Let's begin with a 64-residue minibinder and its target, an anti-sigma factor antagonist from Micromonosporaceae.

Here is the target: MQLLIRQTESGTQVRFTLEGEIDLATVGDVRDAVIATLARSRPRSVVLDLALVTFIDSTGIGELVACHKAATVSGAELVLESLSPFVRRQIWATGLLGLFGLPTDSPLGDPDGVR

And here is the starting design: QFFYEYADGFAVTVYIDEKGRTIELILYEGRPVRLIAYEFDGKKLKIVEIYDANKNLLFREEYN

The two are predicted to dock like this:
């Protein structure tokens, strides 16, 4: 139950590279980092790089939604990158592909019933 | 066991079932639309299953 967070900035973009598990025990660290960056740097773009995320559950996804809302209020766009098949499936299962602008090409079919 | 509203109209109830699986019941506007069941061996995820509102299995994967 560990999560490593690295942050890099380039122009008006901030990239958070996340490694490990995003769940109730770790999600506060992600939220706190994103909120602090929005207040400090006022970026136009926030990228959450999920390439090294090995597990996420509904609590983790809920806090990513909270981060997305906070970014929007601050005038930034928050996007998710490099989703594993597991992470993408979890976002699909919770009805949130559309919120994050992700394509609905899941092999499980159309998630329209949960949007 | 807890309940969490994570987006417009969406919520989740999380609990442990009688077999020890972690269950995430996804609700839209108060109605079940998905169920996600996790089975762990210690810290390692062994099985995930996703069901629709009619209890049809939509996805199952086992991990080594």
């Amino acid at each position: 139950m560990q999560l490593l967070i690295r942050q890099t900035e380039s122009g008006t973009q901030v990239r958070f590279t996340l490694e490990g598990e995003i769940d109730l025990a770790t999600v506060g660290d992600v939220r706190d980092a994103v909120i602090a960056t929005l207040a400090r740097s006022r970026p136009r773009s926030v990228v959450l790089d999920l390439a090294l995320v090995t597990f996420i559950d509904s609590t983790g996804i809920g806090e990513l939604v909270a981060c997305h809302k906070a970014a929007t209020v601050s005038g930034a766009e928050l996007v998710l990158e490099s989703l594993s098949p597991f992470v993408r499936r979890q976002i699909w299962a919770t009805g949130l592909l559309g919120l994050f602008g992700l394509p609905t090409d899941s092999p499980l079919g159309d998630p329209d019933g949960v949007r | 066991q807890f309940f969490y509203e994570y987006a417009d109209g969406f919520a989740v109830t999380v609990y442990i079932d009688e077999k020890g699986r972690t269950i995430e019941l996804i609700l839209y506007e108060g109605r079940p639309v998905r169920l996600i069941a996790y089975e762990f061996d210690g810290k390692k995820l062994k099985i995930v299953e996703i069901y629709d509102a009619n209890k049809n299995l939509l996805f199952r994967e086992e991990y080594n």

Every structure and outcome we'll discuss is a computed prediction, and none has been tested in the laboratory.

The binder lays six strands against the target's helices and loops. Its first three strands meet the stretches around target Ser58 and Thr94. The later strands cover target Phe55 and a helical face bearing Phe86, Arg89, Gln90, Trp92 and Ala93, where binder Glu61 forms a salt bridge with Arg89. Each variant carries a mutation in the binder, made on the best design so far and compared with it.

## Variant 1: V12E

We start on strand 2, where Val12 rests against target Ser58, and V12E puts in a longer, charged side chain. The result is a large predicted loss. The variant has no reliable docked position, perhaps because a carboxylate is costly to bury here. We keep valine.

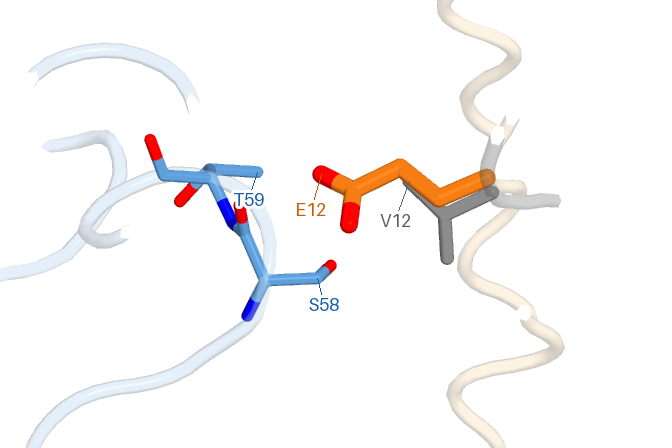
V12E overlaid on the earlier pose near target Ser58 and Thr59, with the old side chain gray, the new one orange and target residues blue. In every panel, a dashed line is a polar contact in that particular model; some don't hold up in repeat predictions, and the text doesn't count them.

## Variant 2: R34K

On strand 4, Arg34 lies against target Trp92 and Val114. R34K keeps the positive charge in a smaller group. This is predicted to be helpful, and it becomes the best design so far. Lys34 still touches Trp92, and now meets target Ala93 instead of Val114. Its slimmer tip may fit this surface more easily.

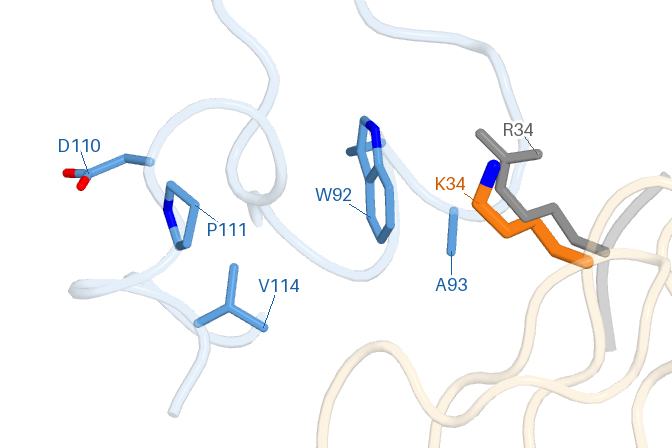
R34K with target Trp92, Ala93 and Val114.

## Variant 3: K34M

What about the charge? K34M replaces the lysine lying on target Trp92 and Ala93 with a neutral chain of similar length. The calculation strongly disfavors it and finds no convincing complex. A charged or polar tip may matter, although Lys34 has no salt bridge to explain why. Lysine stays.

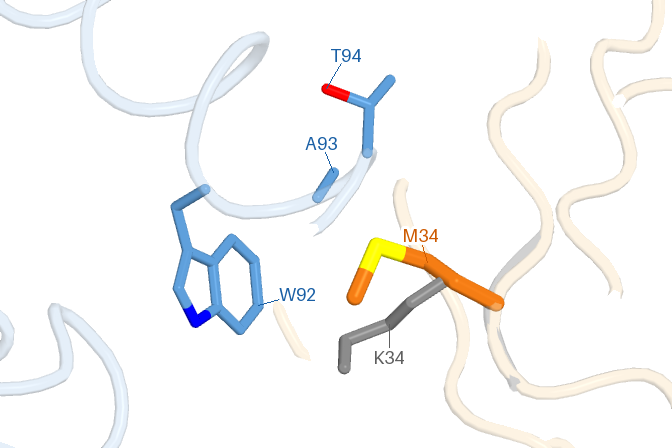
K34M overlaid on the earlier pose, beside target Trp92, Ala93 and Thr94.

## Variant 4: Y38F

Further along strand 4, Tyr38 leans on target Phe55 and hydrogen-bonds to target Gln90. Y38F removes only its hydroxyl. That is expected to hurt badly, and the binder's placement becomes uncertain. Since the ring remains, the missing bond to Gln90 is the likely cause.

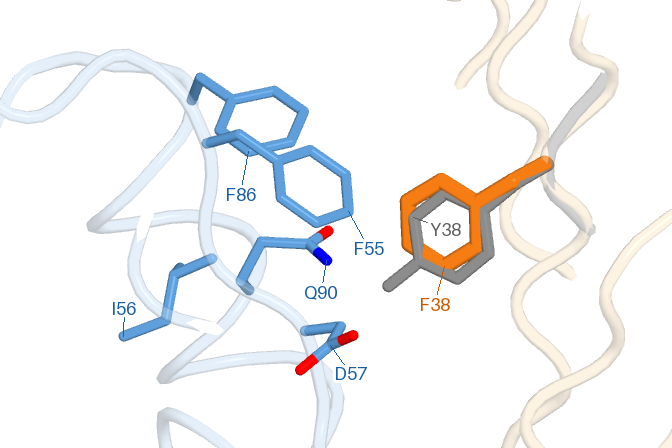
Y38F overlaid on the earlier pose, near target Phe55, Phe86 and Gln90.

## Variant 5: E24L

Glu24, on strand 3, touches target Ser58 and hydrogen-bonds to its backbone and side chain, but also sits near the like charge of target Asp57. E24L makes the position hydrophobic. We get a large predicted loss, with no dependable binding arrangement. The bonds to Ser58 seem to be worth more than any relief from repulsion.

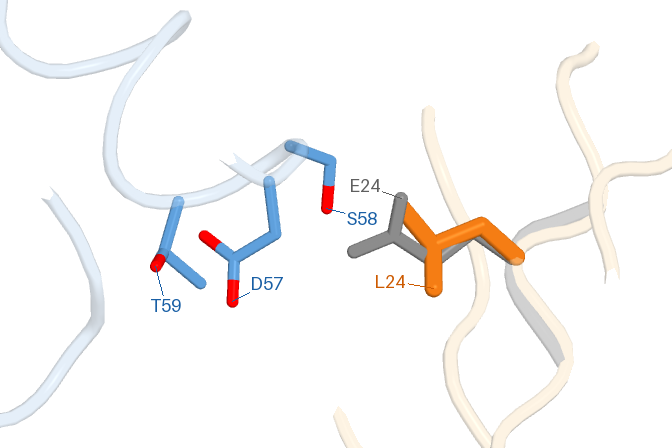
E24L overlaid on the earlier pose, facing target Asp57, Ser58 and Thr59.

## Variant 6: I50L

Move to strand 5, where Ile50 nestles against target Arg89, Trp92 and Ala93. I50L keeps the size and moves the branch point. It is predicted to be very harmful, leaving no trustworthy contacts to inspect. Apparently hydrophobicity alone is not enough here, and shape or isoleucine's greater preference for strands may count.

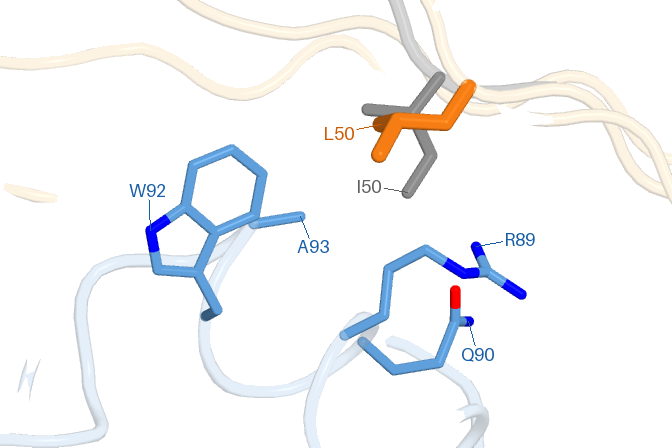
I50L with target Arg89, Gln90, Trp92 and Ala93.

## Variant 7: E24T

Back to Glu24 and its hydrogen bonds with target Ser58. E24T offers a short, neutral side chain that can still hydrogen-bond. This variant is predicted to bind far more weakly, and it settles into no clear position. Taken with leucine, that suggests Ser58 calls for both the reach and the acceptor oxygens of glutamate.

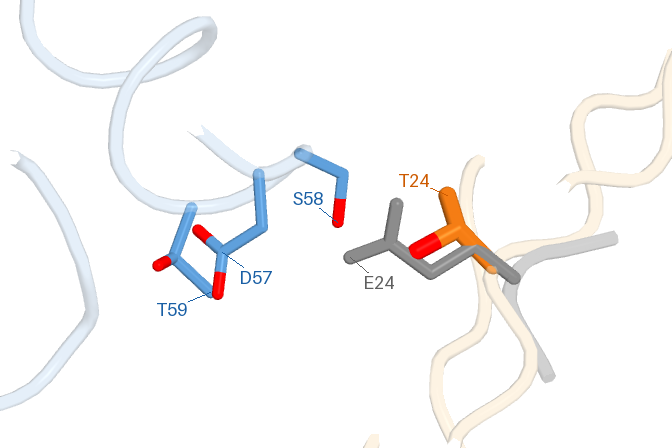
E24T overlaid on the earlier pose, by target Asp57, Ser58 and Thr59.

## Variant 8: Y38L

Y38L puts an aliphatic side chain where Tyr38 meets target Phe55 and Gln90. The predicted loss is large, and the complex is poorly defined. Like phenylalanine, leucine cannot hydrogen-bond to Gln90, which again points to the hydroxyl.

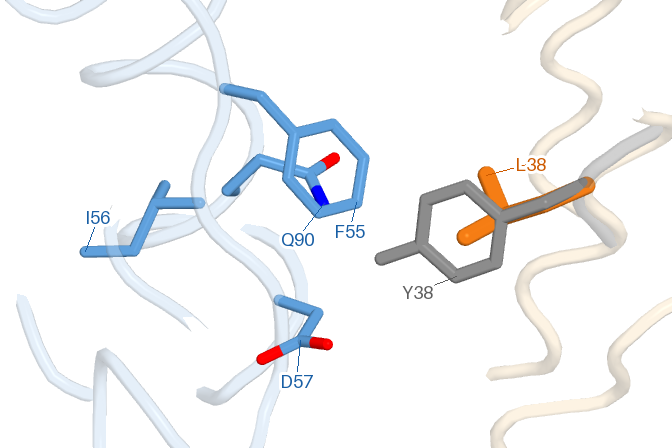
Y38L overlaid on the earlier pose, near target Phe55 and Gln90.

## Variant 9: F59E

On strand 6, Phe59 lies against target Arg89. F59E trades the ring for a charge opposite to the arginine's. It is heavily disfavored by the calculation, which cannot place the binder with confidence. Arg89 already pairs with binder Glu61, so another acid may add little while giving up aromatic packing.

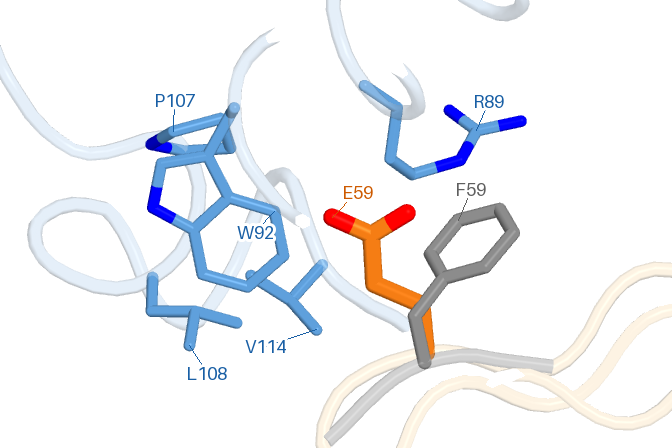
F59E overlaid on the earlier pose, with target Arg89, Trp92 and Leu108.

## Variant 10: V12T

Return to Val12, against target Ser58. V12T keeps nearly the same shape, swapping a methyl for a hydroxyl. This is expected to hurt severely, and no credible docking emerges. Both polar replacements fare badly, so this spot probably prefers a nonpolar group, even though it faces a serine.

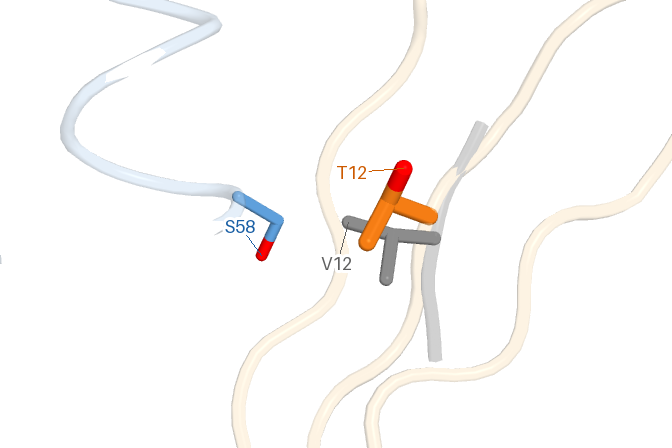
V12T overlaid on the earlier pose, next to target Ser58.

## Variant 11: I50Y

Our best design so far still carries only R34K. I50Y now puts a large aromatic side chain where Ile50 touches target Arg89, Trp92 and Ala93. The predicted gain is large, and we carry it forward. Tyr50 keeps those neighbors and also touches and hydrogen-bonds to target Gln90, while binder Phe2 loses contact with target Thr59. Tyrosine probably helps by combining a broad packing surface with a polar tip, which neither isoleucine nor leucine offers.

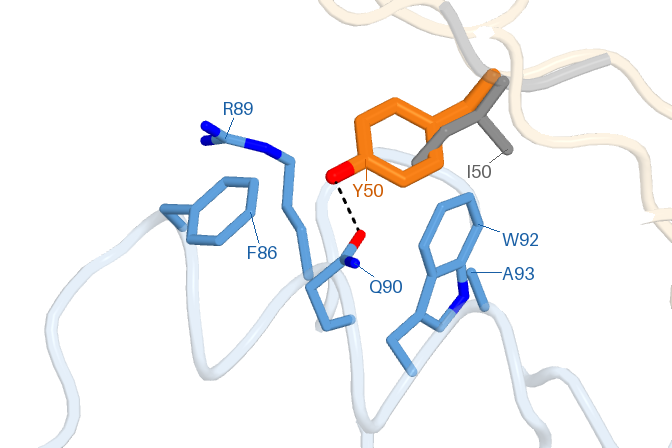
I50Y among target Phe86, Arg89, Gln90, Trp92 and Ala93.

## Variant 12: K34R

With Tyr50 in place, K34R restores arginine where Lys34 meets target Trp92 and Ala93. The variant is predicted to bind more weakly, so we keep lysine. Arg34 touches those same residues, which means reaching Ala93 cannot by itself explain lysine's advantage. The preference holds in both backgrounds, but its cause remains open.

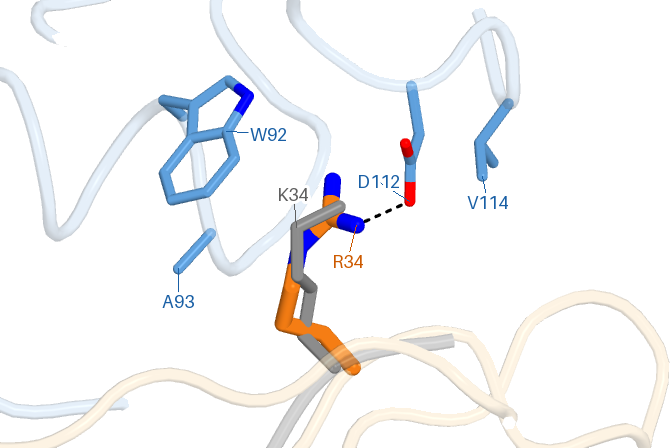
K34R beside target Trp92, Ala93, Asp112 and Val114.

## Variant 13: Y63I

Tyr63, on strand 6, only grazes target Phe86 and Arg89 at this stage. Y63I removes its ring. That is predicted to be harmful. Ile63 makes no lasting contact with the target, and binder Phe40 loses its contact with target Phe55. The tyrosine may therefore support the packing of other binder residues.

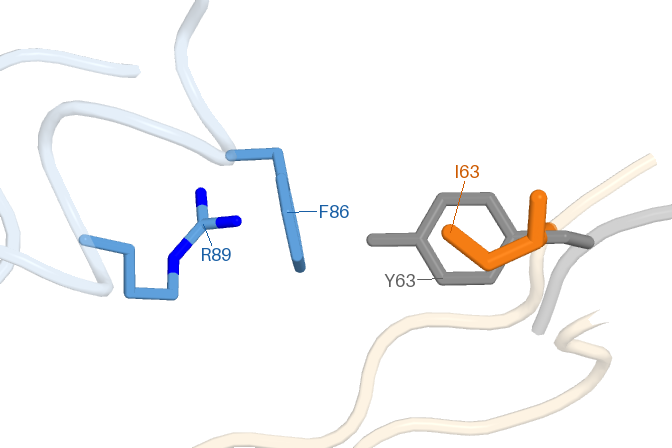
Y63I with target Phe86 and Arg89.

## Variant 14: Y4S

On strand 1, Tyr4 currently rests on target Thr59 and hydrogen-bonds to the backbones and side chains of target Ser58 and Thr59. Y4S shortens it considerably. The mutation is predicted to be harmless but brings no gain, so tyrosine stays. Ser4 has no persistent contact with the target, suggesting that those bonds contribute little overall.

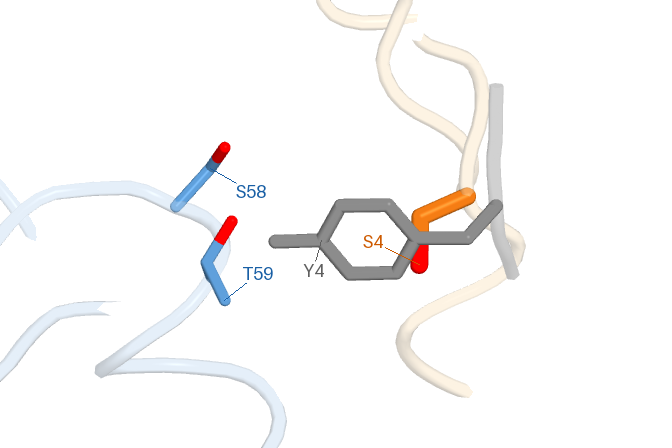
Y4S near target Ser58 and Thr59.

## Variant 15: Y6F

Nearby, Tyr6 sits against target Thr94 and Leu96 and hydrogen-bonds to the Thr94 backbone. Y6F takes away its hydroxyl. The calculation disfavors this. Phe6 keeps both packing partners and adds target Ser58, but the hydrogen bond is gone. Binder Phe2 regains target Thr59, and binder Tyr4 shifts its packing from Thr59 to target Gly62, bonding to that backbone. These additions apparently do not make up for the bond to Thr94.

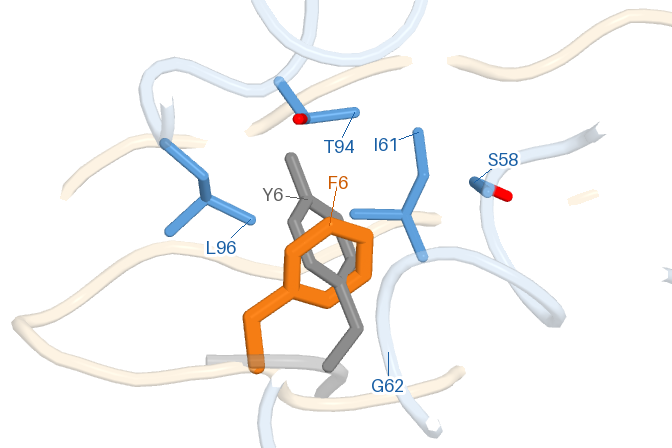
Y6F with target Ser58, Gly62, Thr94 and Leu96.

## Variant 16: Y38L

Y38L comes up again, now alongside Tyr50, with Tyr38 still touching target Phe55 and bonding to target Gln90. It gives a predicted loss, though a milder one than before. Leu38 only brushes Phe55; elsewhere, binder Phe10 loses target Thr94 and binder Phe2 picks up target Thr59. Tyr50's own bond to Gln90 may cushion the change without replacing what Tyr38 provides.

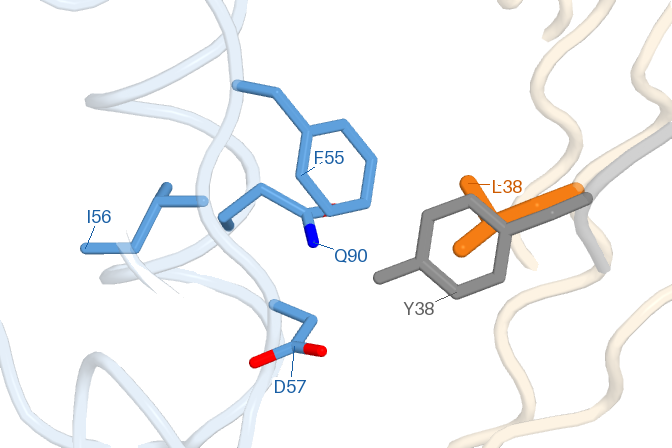
Y38L beside target Phe55, Ile56, Asp57 and Gln90.

## The resulting design

The best design overall is R34K/I50Y, which has a confidently modelled interface and is predicted to bind far more tightly than the start.

Here is its sequence: QFFYEYADGFAVTVYIDEKGRTIELILYEGRPVKLIAYEFDGKKLKIVEYYDANKNLLFREEYN

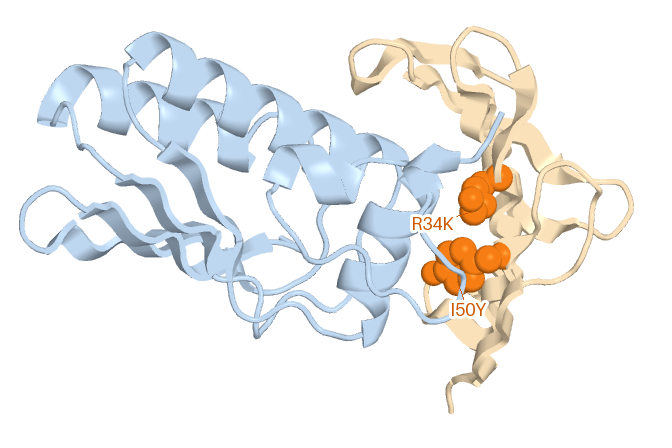
The whole final complex, with the target pale blue, the binder pale orange and the R34K/I50Y side chains as orange spheres.

So what does this target want? The predictions favor tyrosines at binder positions 38 and 50, both hydrogen-bonding to target Gln90, with one ring on target Phe55 and the other against target Arg89, Trp92 and Ala93. Beside that tryptophan, they prefer lysine at binder position 34 to arginine or methionine. At target Ser58, they favor a long hydrogen-bond acceptor, binder Glu24, together with a small nonpolar side chain, binder Val12. They also favor keeping the binder's Tyr6 for the target's Thr94 backbone, Phe59 against target Arg89, and Tyr63 as a possible support, while position 4 tolerates a much smaller residue.

On these predictions, avoid adding polarity at binder position 12, putting leucine at 50 or an acid at 59, and stripping the hydroxyl from 6 or 38. And avoid giving up Glu24's hydrogen bonds merely to escape a nearby like charge.